The target is a SET domain-containing protein-lysine N-methyltransferase from Nitrospirales.

Target sequence: MLHRDTELRKIDDEIGYGVFATQPIPLGTITWALDPLDQILDLHAAEQLENQYDGILTRYTWVNGNGHRILCWDFGRFMNHSCEANSYGPGGYLFEIAVRDIAAGEELTCDYATLNLEQPLICQCGSSQCRGVVKSDDLENIATTCDVLIRTAFTRIREVKQPLWHWVETQKNEIDHMVHHPDSIPSIVKHRWLPAQPTIPSKSMSS
Starting binder sequence: MSSESIRDIKNALIQLRRIFFIVLKFLHGDEPPSPEEIKILIKILEAMKKKLKKYGLDGHHAIKMAEFMLEFLKEKQS

Structures and outcomes alike come from a prediction model; nobody has measured binding for any design here.

## Design 1: K to Q at position 25

The parent sequence, meaning the best design so far, is at first the starting binder. Its K25, on helix 1, lies against I56 in a target helix. The mutation replaces a long, positively charged side chain with a shorter, neutral one.

The binder bearing Q25 is predicted to engage the target about as tightly as the parent sequence does, so K25 stays. Q25 still rests on I56. Probably that contact draws on the uncharged part of either side chain, so the charge matters little here.

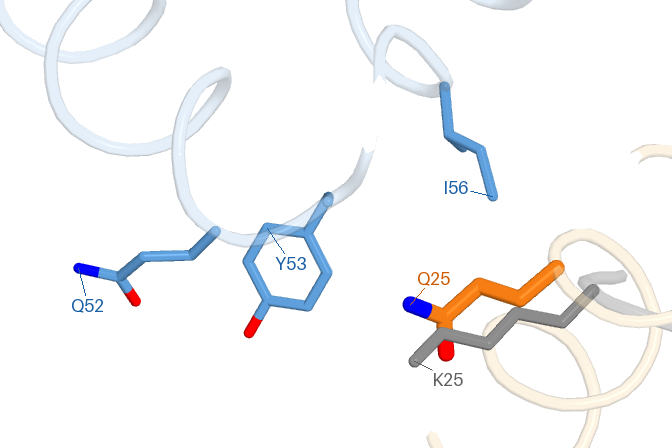
Binder position 25 with K in gray and Q in orange, beside target residues Q52, Y53 and I56 in blue. The close-ups each come from a single predicted structure, whose polar contacts are dashed; a bond that most other predictions lack is treated as absent in the text.

## Design 2: F to L at position 21

In the parent sequence, F21 on helix 1 touches the target's Q39 and L71, both in strands. Leucine keeps the position hydrophobic but gives up the aromatic ring.

The binder with L21 is predicted to outbind the parent sequence, and the mutation is carried forward. L21 now meets Y53, in a target loop, while the binder's R17 gains a contact with Q39. The smaller side chain may simply fit better among its neighbors.

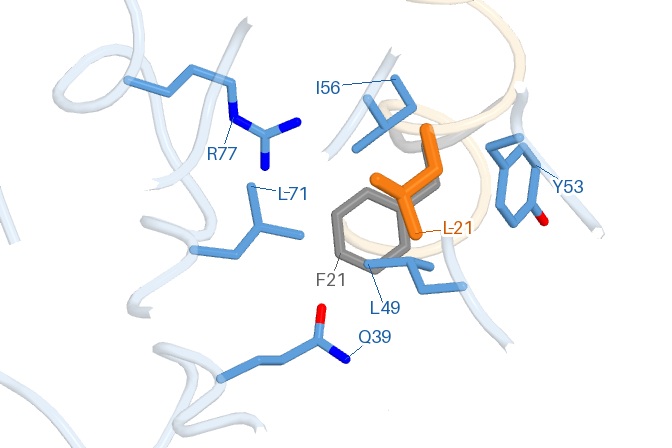
F21 and its replacement L21 on the binder, with target residues Q39, L49, Y53, I56, L71 and R77.

## Design 3: R to E at position 17

R17, on helix 1, hydrogen-bonds through its side chain to the backbone of the target's L37 and lies against Q39 and W73. Glutamate reverses the charge.

On this prediction, E17 would make binding much weaker, and R17 is kept. The model finds no reliable placement for E17 at the interface. A negative side chain is probably a poor stand-in for the positive one that held this spot.

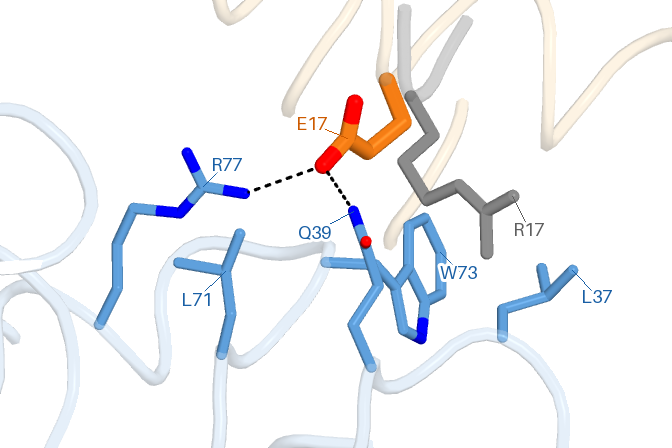
R17 and its replacement E17 on the binder, with target residues L37, Q39, L71, W73 and R77.

## Design 4: R to G at position 17

The same arginine, with its hydrogen bond to the L37 backbone and its contacts with Q39 and W73, is now replaced by glycine, which has no side chain.

It is G17 that is being evaluated, and the resulting binder is predicted to be a far looser binder of the target than the parent sequence, which remains unchanged. G17 only grazes W73. Elsewhere, the binder's K25 forms a salt bridge with the target's D54, but this does not make up the predicted loss. The likely cause is the absence of any side chain to reach L37 and Q39.

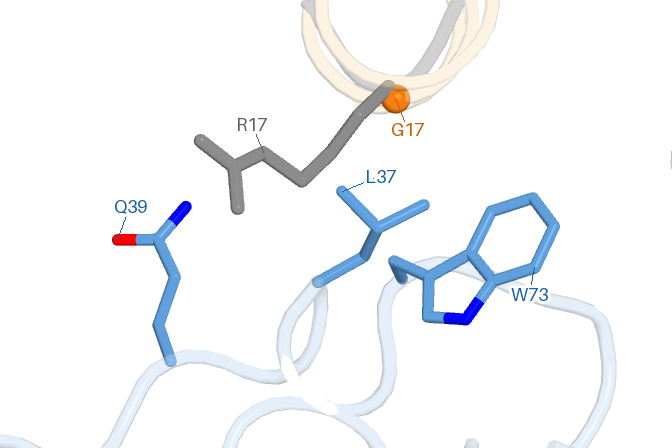
Binder position 17 as R and as G, with target residues L37, Q39 and W73.

## Design 5: R to K at position 17

Lysine keeps the positive charge of R17 and much of its length, but ends in a single amine instead of arginine's broader guanidinium group.

The binder bearing K17 is predicted to engage the target less tightly than the parent sequence does, so arginine stays. K17 keeps every contact listed for R17, and K25 gains a salt bridge with D54 and a contact with I56. The contacts therefore do not explain the loss. Arginine's greater capacity for hydrogen bonding is one possible reason.

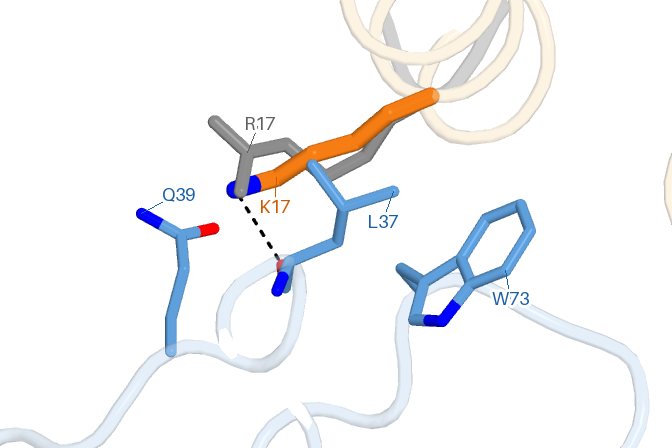
R17 and its replacement K17 on the binder, with target residues L37, Q39 and W73.

## Design 6: L to Y at position 13

L13, near the start of helix 1, sits against the target's L37, one aliphatic side chain on another. Tyrosine is larger and brings an aromatic ring with a hydroxyl group.

The binder with Y13 is predicted to underperform the parent sequence, and L13 is retained. Y13 still touches L37, but the binder's K64, on helix 3, loses its hydrogen bond to the backbone of T6. Adding a polar group to an aliphatic contact may be part of the cost.

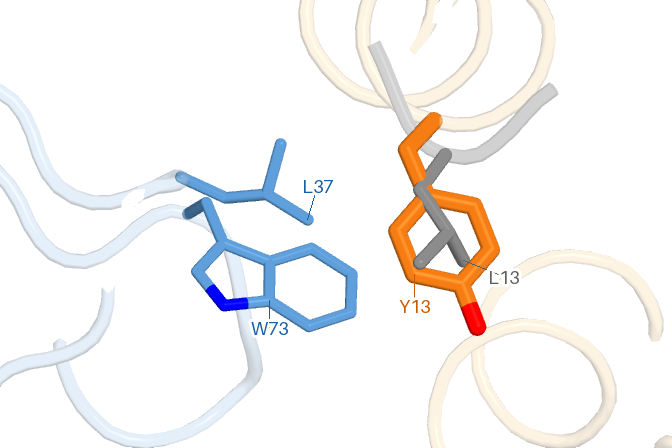
L13 and its replacement Y13 on the binder, with target residues L37 and W73.

## Design 7: L to H at position 13

Here the leucine that meets L37 gives way to histidine, a polar aromatic residue.

On this prediction, H13 would make binding weaker, and the parent sequence again keeps L13. H13 touches both L37 and W73, while R17 loses its contact with Q39. The added contact with W73 evidently does not compensate. As with tyrosine, polarity beside L37 is a plausible reason.

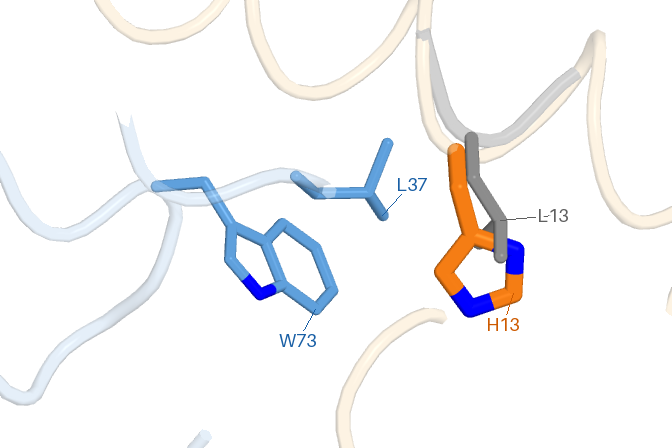
L13 and its replacement H13 on the binder, with target residues L37 and W73.

## Design 8: K to Q at position 25

This mutation returns in a new context, since the parent sequence now carries L21 in place of F21. Here K25 makes only slight contact with the target's Y53.

It is Q25 that is being evaluated, and the resulting binder is predicted to be a tighter binder of the target than the parent sequence. Q25 is carried forward. It lies more fully against Y53, where a neutral side chain may be easier to accommodate than a charged one. The same mutation made no clear difference beside F21, so its value seems to depend on its neighbor.

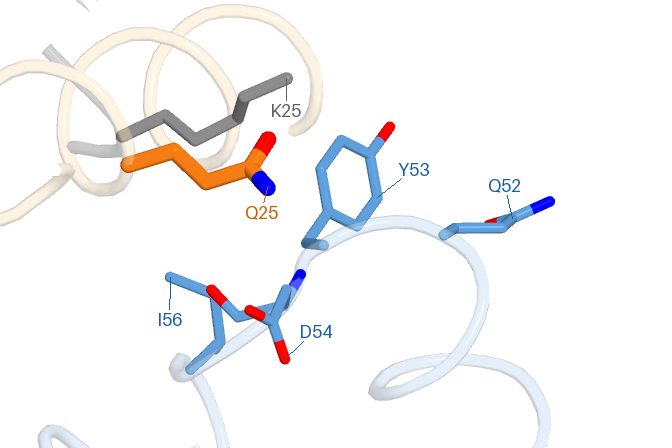
K25 and its replacement Q25 on the L21-bearing binder, with target residues Q52, Y53, D54 and I56.

## Design 9: M to S at position 65

M65, on helix 3, covers W73, D74 and F75 of the target. Serine is much smaller and polar.

The binder bearing S65 is predicted to engage the target more tightly than the parent sequence does, and the mutation is carried forward. S65 itself hardly reaches those three residues. Around it, H61 now touches W73 and K64 touches F75, whereas F20 loses D74 and F78. The smaller side chain may leave room for its neighbors to settle closer.

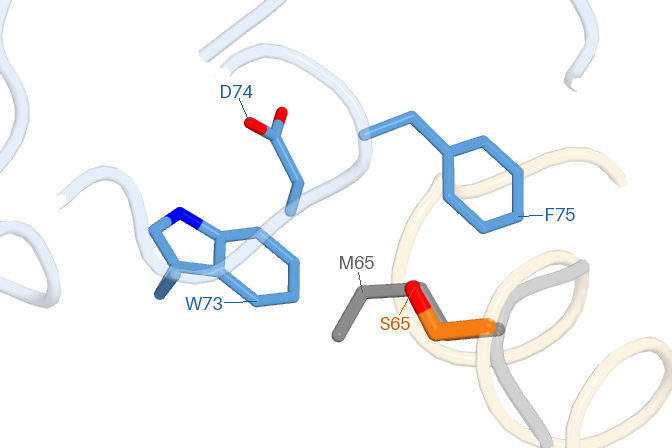
M65 and its replacement S65 on the binder, with target residues W73, D74 and F75.

## Design 10: H to M at position 61

In the parent sequence, H61 on helix 3 hydrogen-bonds to the backbone of L2 and H3 and to T6, and also lies against L2 and W73. Methionine is flexible and hydrophobic, and cannot replace those hydrogen bonds.

The binder with M61 is predicted to roughly match the parent sequence, so H61 stays. M61 spreads over M1, L2, W73, D74 and F75, and F20 regains F78. In exchange, H60 loses W73 and K64 loses its hydrogen bond to the R4 backbone. Broader hydrophobic contact probably offsets the lost polar ones.

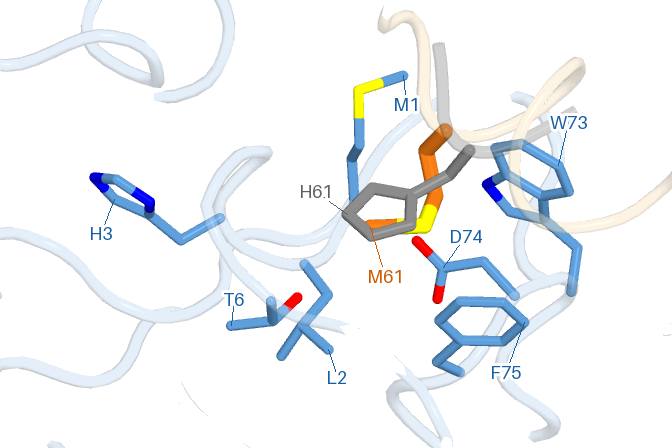
H61 and its replacement M61 on the binder, with target residues M1, L2, H3, T6, W73, D74 and F75.

## Design 11: L to V at position 24

L24, on helix 1, reaches I56, Y60, R77 and F78, all in target helices. Valine is also hydrophobic, but shorter.

On this prediction, V24 would make binding much weaker, and L24 is kept. V24 touches only Y60. F20 gains D74 and F78, and L21 gains I56, but Q25 loses I56. The shorter side chain probably cannot cover the surface that leucine does.

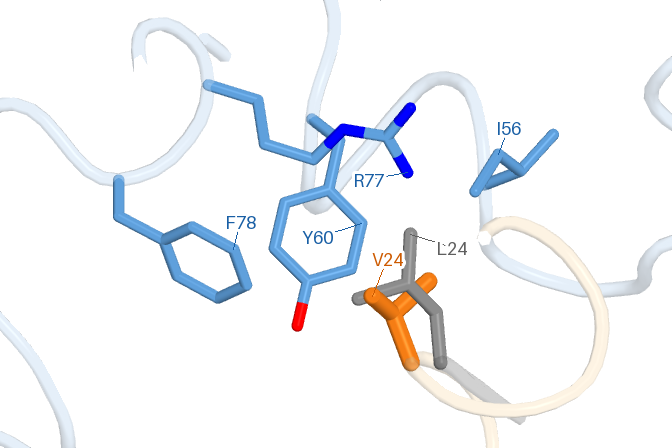
L24 and its replacement V24 on the binder, with target residues I56, Y60, R77 and F78.

## Design 12: L to K at position 21

L21, which replaced phenylalanine earlier, rests against Y53. Lysine puts a positive charge at the end of a long chain.

It is K21 that is being evaluated, and the resulting binder is predicted to be a far looser binder of the target than the parent sequence, which keeps L21. The model places K21 nowhere with confidence. A charge is likely costly at a position that makes hydrophobic contact.

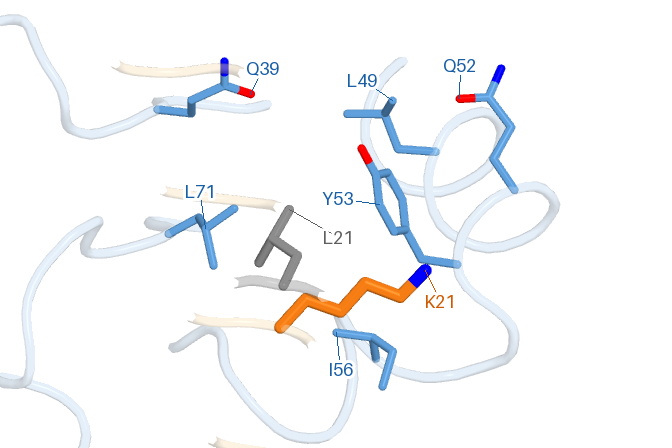
L21 and its replacement K21 on the binder, with target residues Q39, L49, Q52, Y53, I56 and L71.

## Design 13: F to W at position 20

F20, on helix 1, lies against F75 and R77. Tryptophan remains aromatic but is larger, and can form hydrogen bonds.

The binder bearing W20 is predicted to engage the target about as tightly as the parent sequence does, so F20 stays. W20 keeps both contacts, adds F78, and hydrogen-bonds to the W73 backbone. L21 also gains L49 and H61 gains D74, but Q25 loses I56 and H61 loses its hydrogen bond to T6. Gains and losses may roughly cancel.

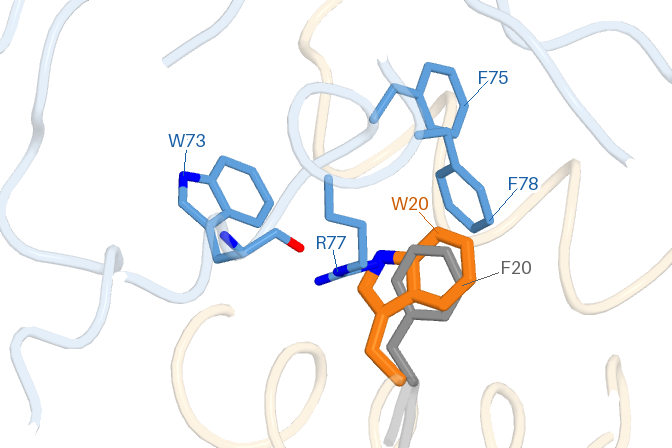
F20 and its replacement W20 on the binder, with target residues W73, F75, R77 and F78.

## Design 14: L to A at position 16

L16, on helix 1, makes only marginal contact with W73. Alanine removes most of its side chain.

The binder with A16 is predicted to underperform the parent sequence by a wide margin, and L16 is retained. No dependable position emerges for A16. So slight a contact does not explain so large an effect; L16 may matter more for packing within the binder itself.

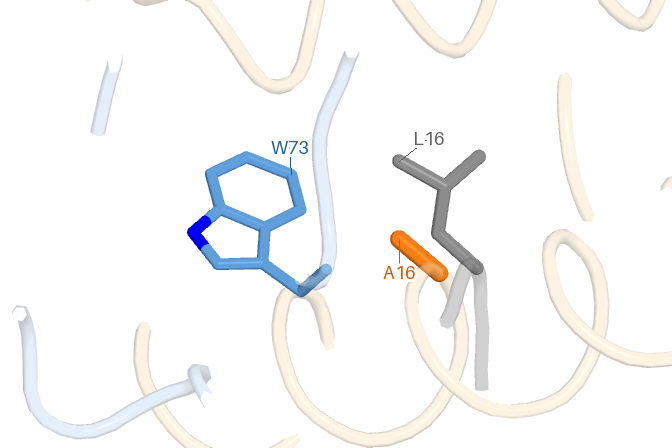
L16 and its replacement A16 on the binder, with target residue W73.

## Design 15: F to Q at position 20

The phenylalanine that meets F75 and R77 is now replaced by glutamine, which is polar and has no ring.

On this prediction, Q20 would make binding much weaker, and F20 remains. Q20 has no trustworthy pose. Since tryptophan was tolerated here, the likely need is for a large aromatic surface.

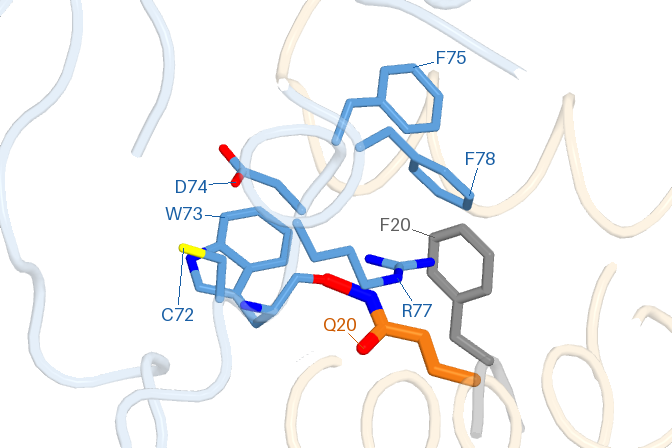
F20 and its replacement Q20 on the binder, with target residues C72, W73, D74, F75, R77 and F78.

## Design 16: A to L at position 62

A62, on helix 3, sits against W73. Leucine is also hydrophobic but considerably bulkier.

It is L62 that is being evaluated, and the resulting binder is predicted to be a far looser binder of the target than the parent sequence, so A62 stays. L62 cannot be placed with confidence. The added bulk may not fit beside W73.

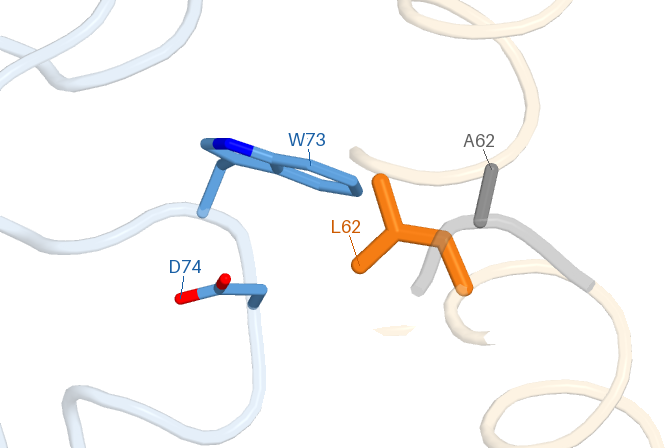
A62 and its replacement L62 on the binder, with the variant laid onto the earlier design's pose and target residues W73 and D74 shown.

## The best design and what the target wants

The best design carries L21, Q25 and S65, and is predicted to bind far more tightly than the starting binder.

Final binder sequence: MSSESIRDIKNALIQLRRIFLIVLQFLHGDEPPSPEEIKILIKILEAMKKKLKKYGLDGHHAIKSAEFMLEFLKEKQS

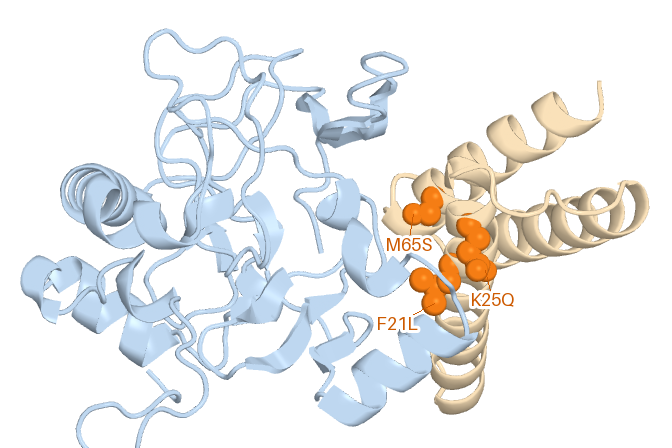
The whole final complex, with the target in pale blue, the binder in pale orange, and the side chains that differ from the starting binder as orange spheres.

The predictions favor a helix 1 that presents mostly hydrophobic side chains, with arginine at position 17. That arginine meets L37, Q39 and W73; lysine is a weaker substitute, and glycine or glutamate a much poorer one. Position 13 favors leucine against L37 over tyrosine or histidine. Position 20 wants a large aromatic residue near F75 and R77, either phenylalanine or tryptophan, and not glutamine.

Leucine is favored at position 21, by Y53, over phenylalanine and especially over lysine. Position 24 needs leucine's full reach across I56, Y60, R77 and F78. Glutamine at position 25 helps once leucine occupies position 21. L16 should be kept too, although its contacts do not show why.

On helix 3, small residues are favored near W73: alanine rather than leucine at position 62, and serine rather than methionine at position 65. Position 61 is more permissive, accepting a hydrogen-bonding histidine or a hydrophobic methionine. K64, which hydrogen-bonds to the backbone of R4 and T6, and F68, which lies against L8, Y17 and F75, also belong to the final interface, but no mutation tests them.

What the predictions advise against is charge at position 21, lost reach at position 24, and added bulk at position 62.